The binder covers a patch of helices, strands and loops on the sigma factor-binding protein Crl from Celerinatantimonas, where aromatic and aliphatic side chains lie among charged and polar ones. A 65-residue minibinder, it meets this surface mainly with its first helix and first strand.

Target sequence: MSTNWPSHGRLISRFNSLGPYLRKPLSSEKEYFFDCLSECANTRLEPEKREFYGWWLKLNVTEQGCFEYQYWYGFFDQQGNWSEQDIPEQYDESVKKTLLDFYAKLAQETQELEIELLPSPSLDISQVLAA

Starting binder: LPLDVRYQIAKRDAKEEIEEELKGINIKIKSLRAKLTPSGLIRVLVRVENKDTGEISEYILYMNV

Predicted complex (target, then binder):
């Protein structure tokens, strides 16, 4: 790893400052995980039982010293479980907006760190994010 | 953060702490229940099954969300 690459602790600090997205326990020197609870599925339920549509995003640190991102949309249930799902049409635009808002912050942060932020090869061209 | 989002984050975080603490044991999280306390912390009750023994254990975590 080059001498210019930020430490894990520094990256954690920087990513944590972007908002309540970073999943520290899941993250390591090679992988950083983020998620967002974007839209409540049923607001008629009491707050403790509510479930959410949203997304999660993974950054991989490449051997070339770049970040590659990939992401999934999904559902967060009452029991703290998540599963990949398509977002219902009524929430699609809103959930996508929260992801794009996060991506803009992430892209700015990685630019300030002078680290490239690239789409993962696993993403279809239609899934590539643009701020 | 809205209270409903805070509950979900607290449950998610509590679940992860329990899964890490019990890493290496074959467990299943049976339920999570969250409640806002007067201190402002969210108390999460986690019920866990050891899938090899059938034993059910309960854990209480206080989350600052």
């Amino acid at each position: 790893m080059s001498t210019n690459w930020p430490s894990h602790g520094r990256l954690i600090s920087r990513f944590n400052s972007l908002g309540p997205y970073l999943r520290k326990p899941l993250s390591s020197e090679k992988e950083y995980f983020f998620d967002c609870l974007s839209e409540c599925a049923n607001t008629r339920l009491e707050p403790e039982k509510r479930e959410f549509y949203g997304w999660w995003l993974k950054l991989n640190v490449t051997e070339q010293g770049c970040f590659e991102y990939q992401y999934w949309y999904g559902f967060f249930d009452q029991q703290g479980n998540w599963s990949e799902q398509d977002i219902p049409e009524q929430y699609d635009e809103s959930v996508k907006k929260t992801l794009l808002d996060f991506y803009a912050k992430l892209a700015q942060e990685t630019q300030e760190l002078e680290i490239e932020l690239l789409p993962s090869p696993s993403l279809d061209i239609s899934q590539v994010l643009a701020a | 953060l809205p209270l409903d989002v805070r509950y979900q984050i607290a449950k998610r975080d509590a679940k992860e702490e329990i899964e890490e603490e019990l890493k290496g044991i074959n467990i299943k999280i049976k339920s999570l229940r969250a409640k806002l306390t007067p201190s402002g912390l969210i108390r999460v009750l986690v019920r866990v099954e050891n899938k090899d023994t059938g034993e059910i254990s309960e854990y209480i975590l206080y989350m600052n969300v």

All structures and changes in binding here are computed, not measured. Each substitution is made in the parent sequence, the best binder so far.

## Variant 1

Is Asp13→Glu expected to be affinity-enhancing or affinity-reducing?

Prediction: Enhancing. In the binder's first helix, Asp13 only grazes target Arg23. Glutamate keeps the charge but is one methylene longer, and rests against target Pro25, so reach may explain the gain. Binder Ile9 also replaces binder Arg12 in packing against target Arg23. Glu13 joins the parent sequence.

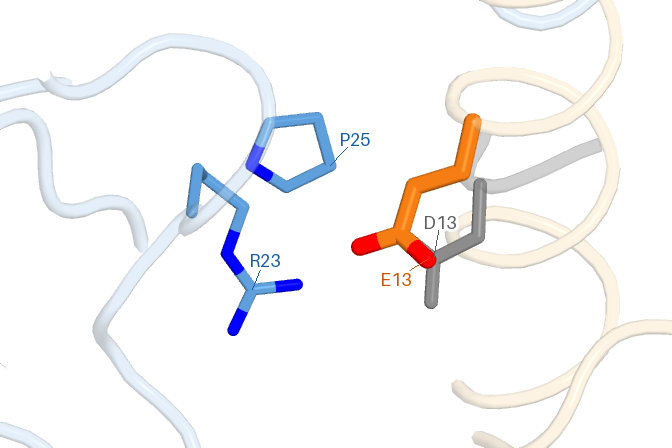
Asp13→Glu, with the old side chain gray, the new one orange, and target Arg23 and Pro25 blue. Here and below, any dashes link polar atoms that lie close in one sampled model; the description keeps to bonds found in a majority of the models.

## Variant 2

What is the expected affinity change for the Ile9→Trp variant?

Prediction: None to speak of. This helix position trades target Arg23 for target Pro20. Nearby, binder Glu16 gains a salt bridge to target Arg23 while binder Glu13 leaves target Pro25. The changes may cancel, and Ile9 stays.

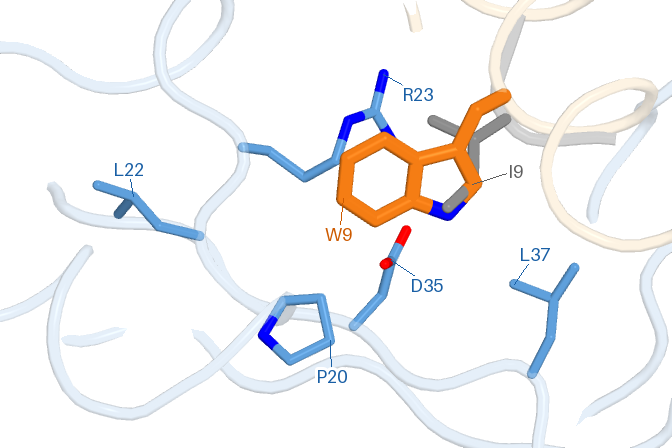
Ile9→Trp near target Pro20 and Arg23.

## Variant 3

Is this binder improved by Arg12→Glu?

Prediction: It appears not; binding worsens greatly. Binder Arg12 forms a salt bridge with target Asp35 and lies against target Phe76. The variant cannot be placed reliably, but an acid facing that aspartate would plausibly be repelled.

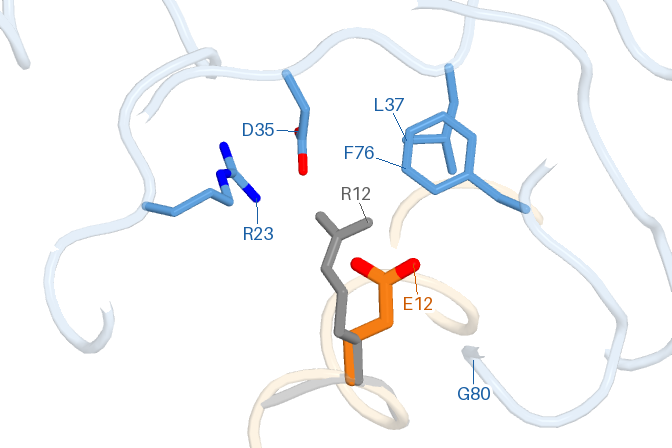
Arg12→Glu laid onto the parent's pose, near target Arg23, Asp35 and Phe76.

## Variant 4

True or false: Lys15→Tyr makes the design a weaker binder.

Prediction: True, it becomes weaker. From the helix, Lys15 hydrogen-bonds to target Asn81 and the backbone of target Gly80. Tyrosine makes neither bond, perhaps because its rigid ring cannot position a donor as flexible lysine does.

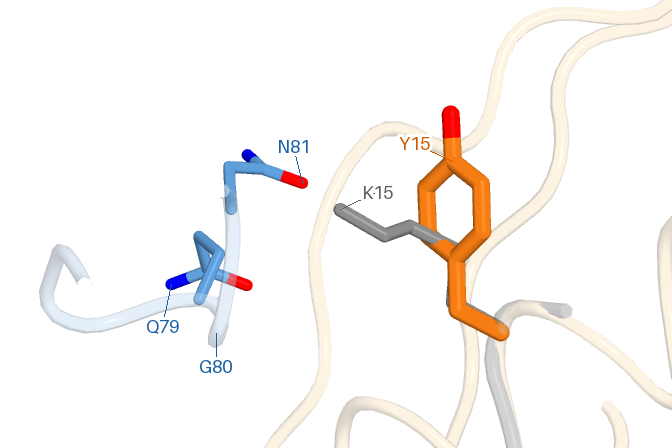
Lys15→Tyr beside target Gly80 and Asn81.

## Variant 5

Is Asp4→Trp expected to enhance or reduce affinity?

Prediction: To reduce it sharply. Early in the helix, Asp4 nestles against target Pro47, Arg50 and Phe52, pairing its charge with the arginine. No dependable pose emerges for tryptophan, which cannot form that salt bridge and may be too bulky.

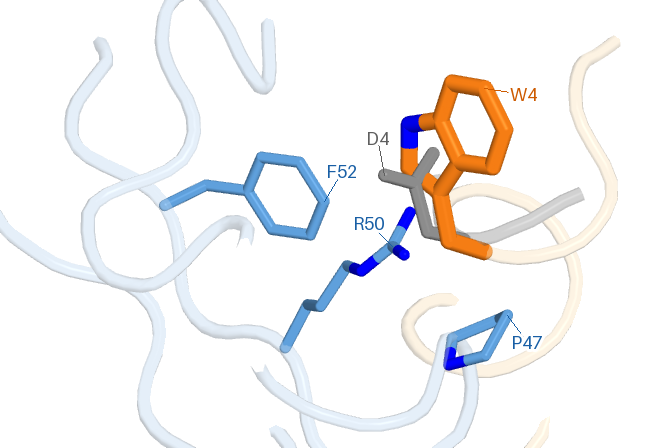
Asp4→Trp among target Pro47, Arg50 and Phe52.

## Variant 6

What affinity change is expected for Gln8→Ala?

Prediction: An increase. Binder Gln8 contacts target Leu37, Phe52 and Phe76 and hydrogen-bonds to the backbone of target Asp77. Alanine keeps only the two phenylalanines. A methyl group may suit these rings better than a polar amide, which is costly to bury, and alanine also favors helices. Ala8 is carried forward.

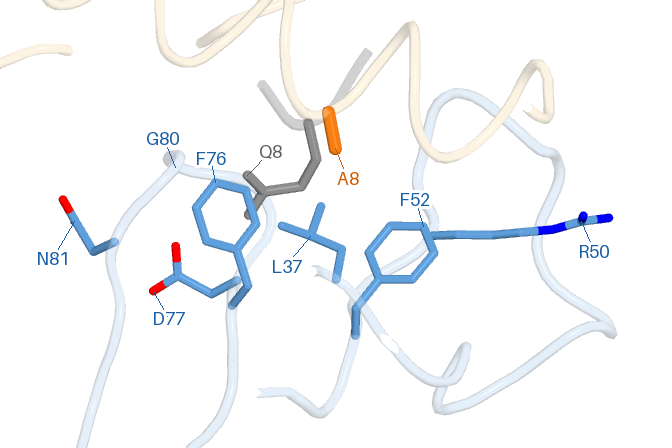
Gln8→Ala facing target Leu37, Phe52 and Phe76.

## Variant 7

Does Glu16→Leu improve this binder?

Prediction: It appears so. Both side chains reach from the helix to target Leu26, but leucine offers a nonpolar partner, probably a better match than a carboxylate. Binder Arg12 also shifts its packing from target Arg23 to Gly80. Leu16 enters the parent sequence.

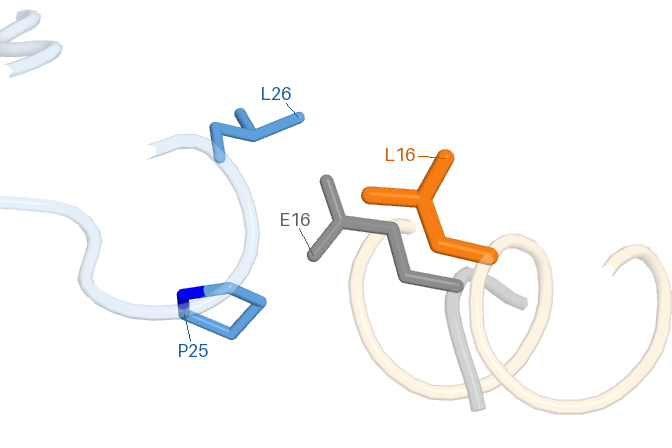
Glu16→Leu beside target Pro25 and Leu26.

## Variant 8

True or false: Leu16→Ile weakens binding.

Prediction: True, binding weakens. Both isomers touch target Leu26, so the contacts do not explain the loss. Isoleucine branches closer to the backbone, which may suit the helix less well.

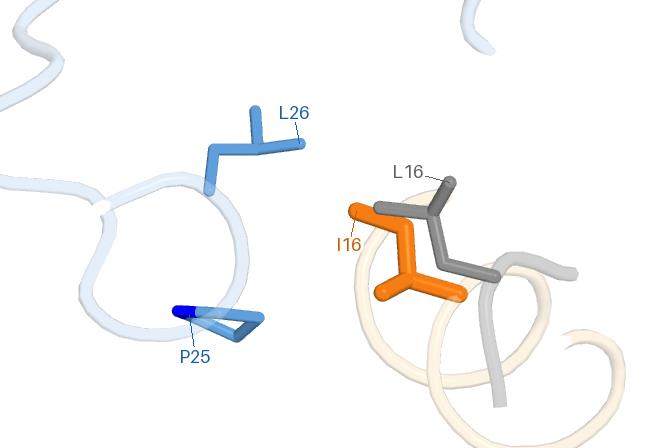
Leu16→Ile next to target Pro25 and Leu26.

## Variant 9

Is Lys15→Leu expected to be affinity-enhancing or affinity-reducing?

Prediction: Reducing. In the current parent, Lys15 hydrogen-bonds to target Asn81 and the backbone of target Gln79. Leucine's side chain has no donor and merely brushes that glutamine, which likely accounts for the decline.

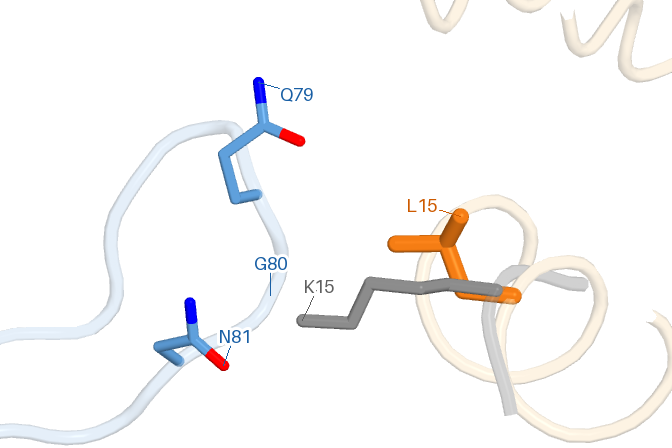
Lys15→Leu near target Gln79 and Asn81.

## Variant 10

What is the expected affinity change for Leu16→Asp?

Prediction: A decrease. Aspartate meets target Pro25 instead of Leu26, and binder Val5, Arg12 and Lys15 lose contacts too. A short, charged side chain seems a poor replacement for leucine-to-leucine packing.

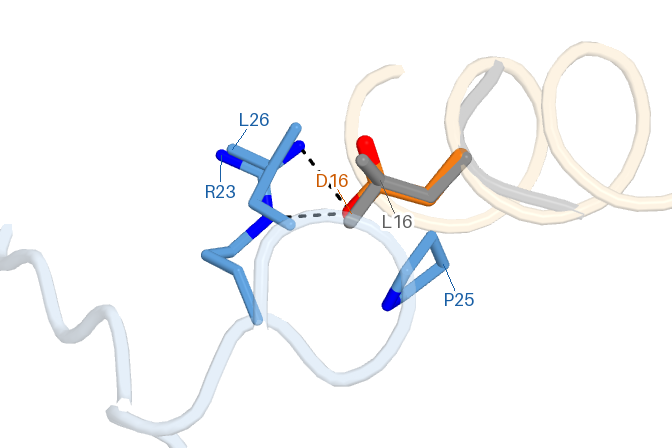
Leu16→Asp near target Pro25 and Leu26, with the old binder laid onto the new pose.

## Variant 11

Is this binder improved by Leu16→Gln?

Prediction: It appears not; binding worsens. Glutamine keeps the contact with target Leu26, and adds both packing and a hydrogen bond to the backbone at target Pro25. Contacts alone would suggest a gain, so leucine's nonpolar character may matter more.

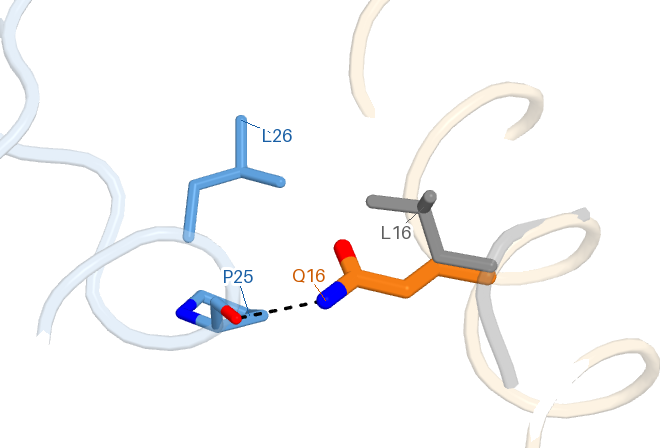
Leu16→Gln alongside target Pro25 and Leu26.

## Variant 12

True or false: Lys15→Ile makes the design a weaker binder.

Prediction: True, it becomes weaker. Isoleucine hardly reaches target Gln79, and lysine's hydrogen bonds to that residue and target Asn81 disappear. As with tyrosine and leucine, the missing amino group is the likely cause.

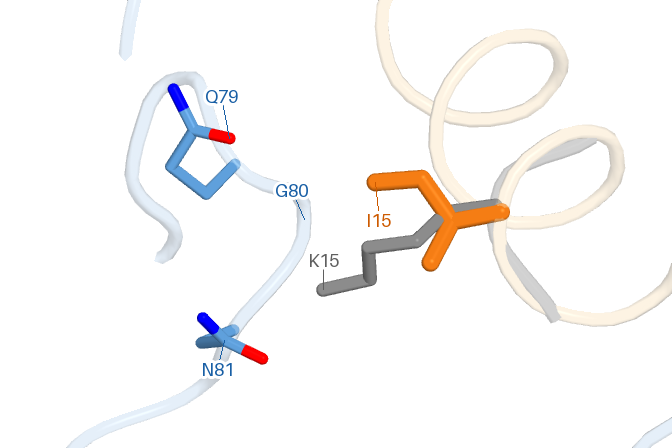
Lys15→Ile beside target Gln79 and Asn81.

## Variant 13

Is Ala34→Ile expected to raise or lower affinity?

Prediction: To lower it greatly. In the binder's first strand, Ala34 makes a backbone hydrogen bond to target Glu48. Isoleucine presses against the glutamate instead, and binder Lys11 and Arg33 both lose their salt bridges to it. The added bulk seems to disrupt a whole polar network.

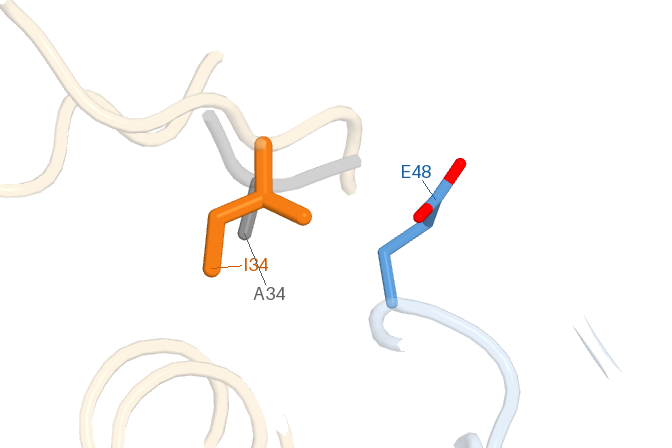
Ala34→Ile next to target Glu48.

## Variant 14

What affinity change is expected for Leu1→Phe?

Prediction: A decrease. At the binder's N-terminus, either residue lies against target Pro20. Aromatic rings often pair well with proline, and the unchanged contacts leave this loss unexplained.

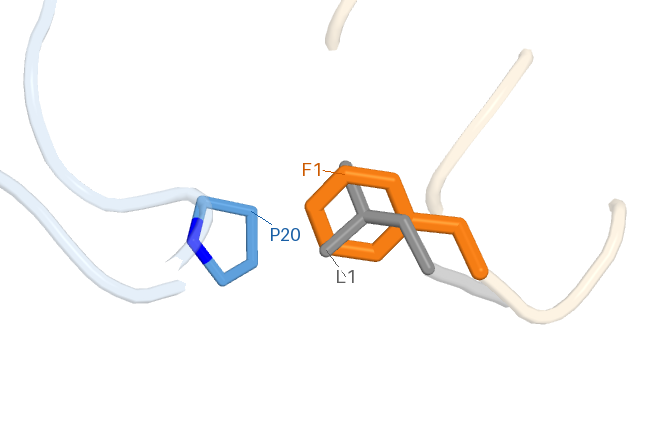
Leu1→Phe beside target Pro20.

## Variant 15

Does Lys11→Arg improve this binder?

Prediction: It appears not; binding worsens. Arginine keeps this helix position's hydrogen bond to the backbone of target Glu48 and adds one to that of target Gln78. However, lysine's salt bridge to the glutamate is lost, as is binder Ala34's hydrogen bond. Despite its equal charge, the broader guanidinium group apparently fits less well.

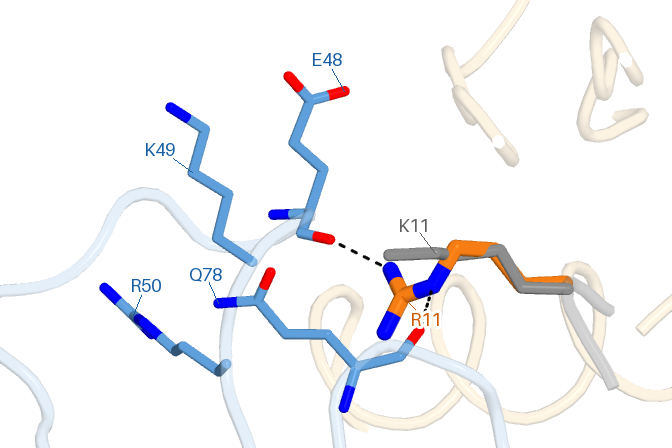
Lys11→Arg near target Glu48 and Gln78.

## Variant 16

True or false: Tyr7→Leu weakens binding.

Prediction: False; binding barely shifts. From the helix, both residues cover target Pro47 and Glu48, suggesting that neither the ring nor its hydroxyl is essential. The parent sequence keeps Tyr7.

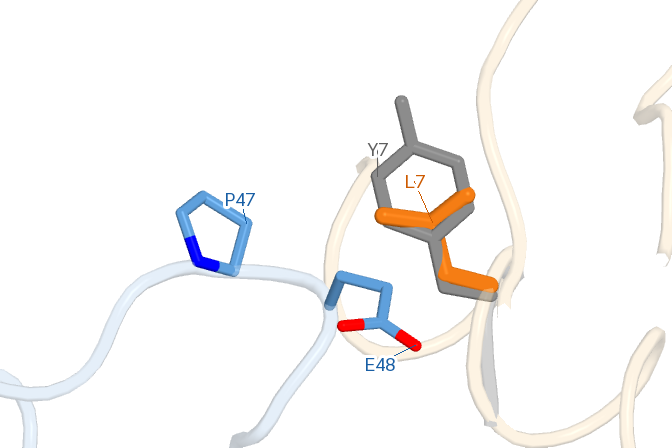
Tyr7→Leu alongside target Pro47 and Glu48.

## Variant 17

Is Ala8→Glu expected to be affinity-enhancing or affinity-reducing?

Prediction: Strongly reducing. Binder Ala8 sits against target Phe52 and Phe76. The variant has no trustworthy bound structure, but burying a larger, charged group against those rings is probably costly.

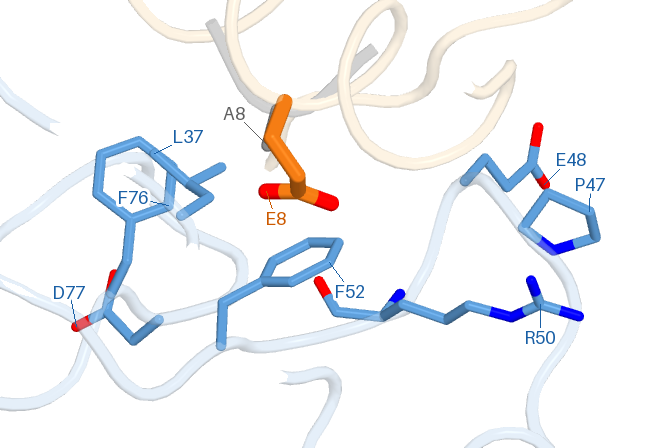
Ala8→Glu facing target Phe52 and Phe76.

## Variant 18

What is the expected affinity change for Arg12→Met?

Prediction: None to speak of. Methionine gives up the salt bridge to target Asp35 but still contacts target Leu26 and Phe76. It also packs against target Arg23 without arginine's like-charge repulsion, which may offset the loss. Arg12 stays.

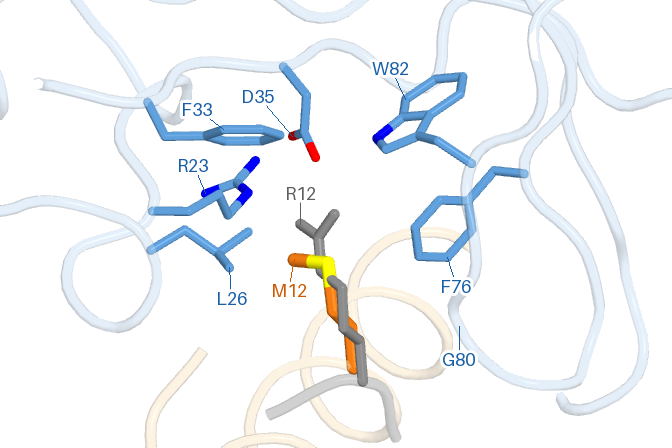
Arg12→Met among target Arg23, Leu26, Asp35 and Phe76.

## Variant 19

Is this binder improved by Leu1→Pro?

Prediction: It appears not; binding is essentially unchanged. Proline only skims target Pro20, where leucine packs, so this terminal contact may contribute little. Leu1 stays.

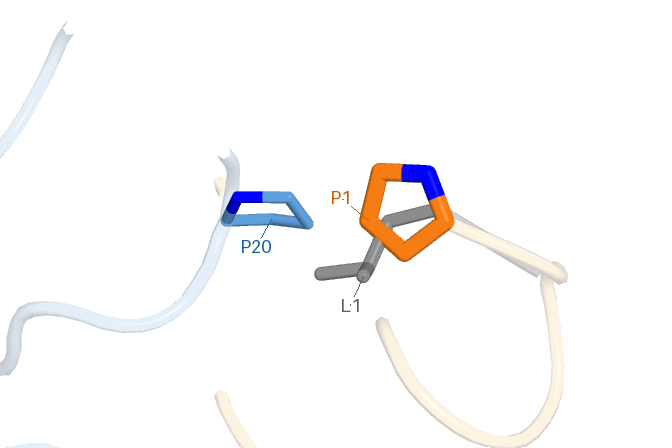
Leu1→Pro near target Pro20.

## The resulting design

The best design carries Gln8→Ala/Asp13→Glu/Glu16→Leu. It is predicted to bind far better than the starting binder, with a confidently modelled interface.

Final binder: LPLDVRYAIAKREAKLEIEEELKGINIKIKSLRAKLTPSGLIRVLVRVENKDTGEISEYILYMNV

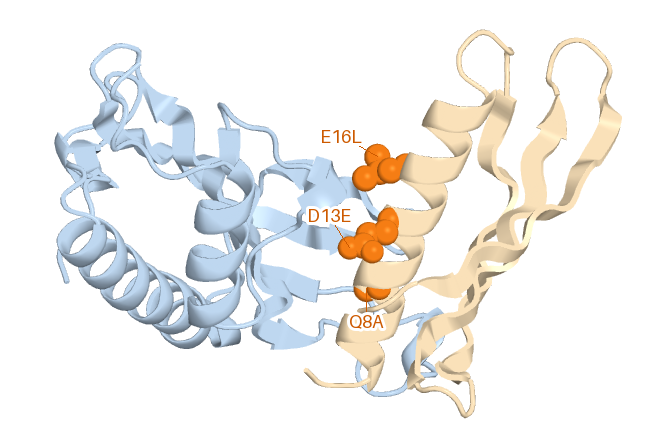
The final complex, with the target pale blue, the binder pale orange and the substituted side chains as orange spheres.

## What this target wants

Along the binder's helix, the predictions favor a small nonpolar residue at position 8 against target Phe52 and Phe76, leucine at 16 against target Leu26, and glutamate over aspartate at 13, beside target Pro25. Long side chains that pack well seem to serve at 12, where arginine and methionine fare alike, and position 7 accepts tyrosine or leucine.

They also favor keeping the polar anchors: binder Asp4 with target Arg50, binder Lys15 with target Gln79 and Asn81, and binder Lys11, Arg33 and Ala34 around target Glu48.

The largest predicted penalties come from glutamate at binder position 8 or 12 and bulky replacements at 4 or 34. Hydrophobic residues at 15 and polar ones at 16 are also disfavored, and even the conservative Lys11→Arg and Leu16→Ile are expected to cost affinity.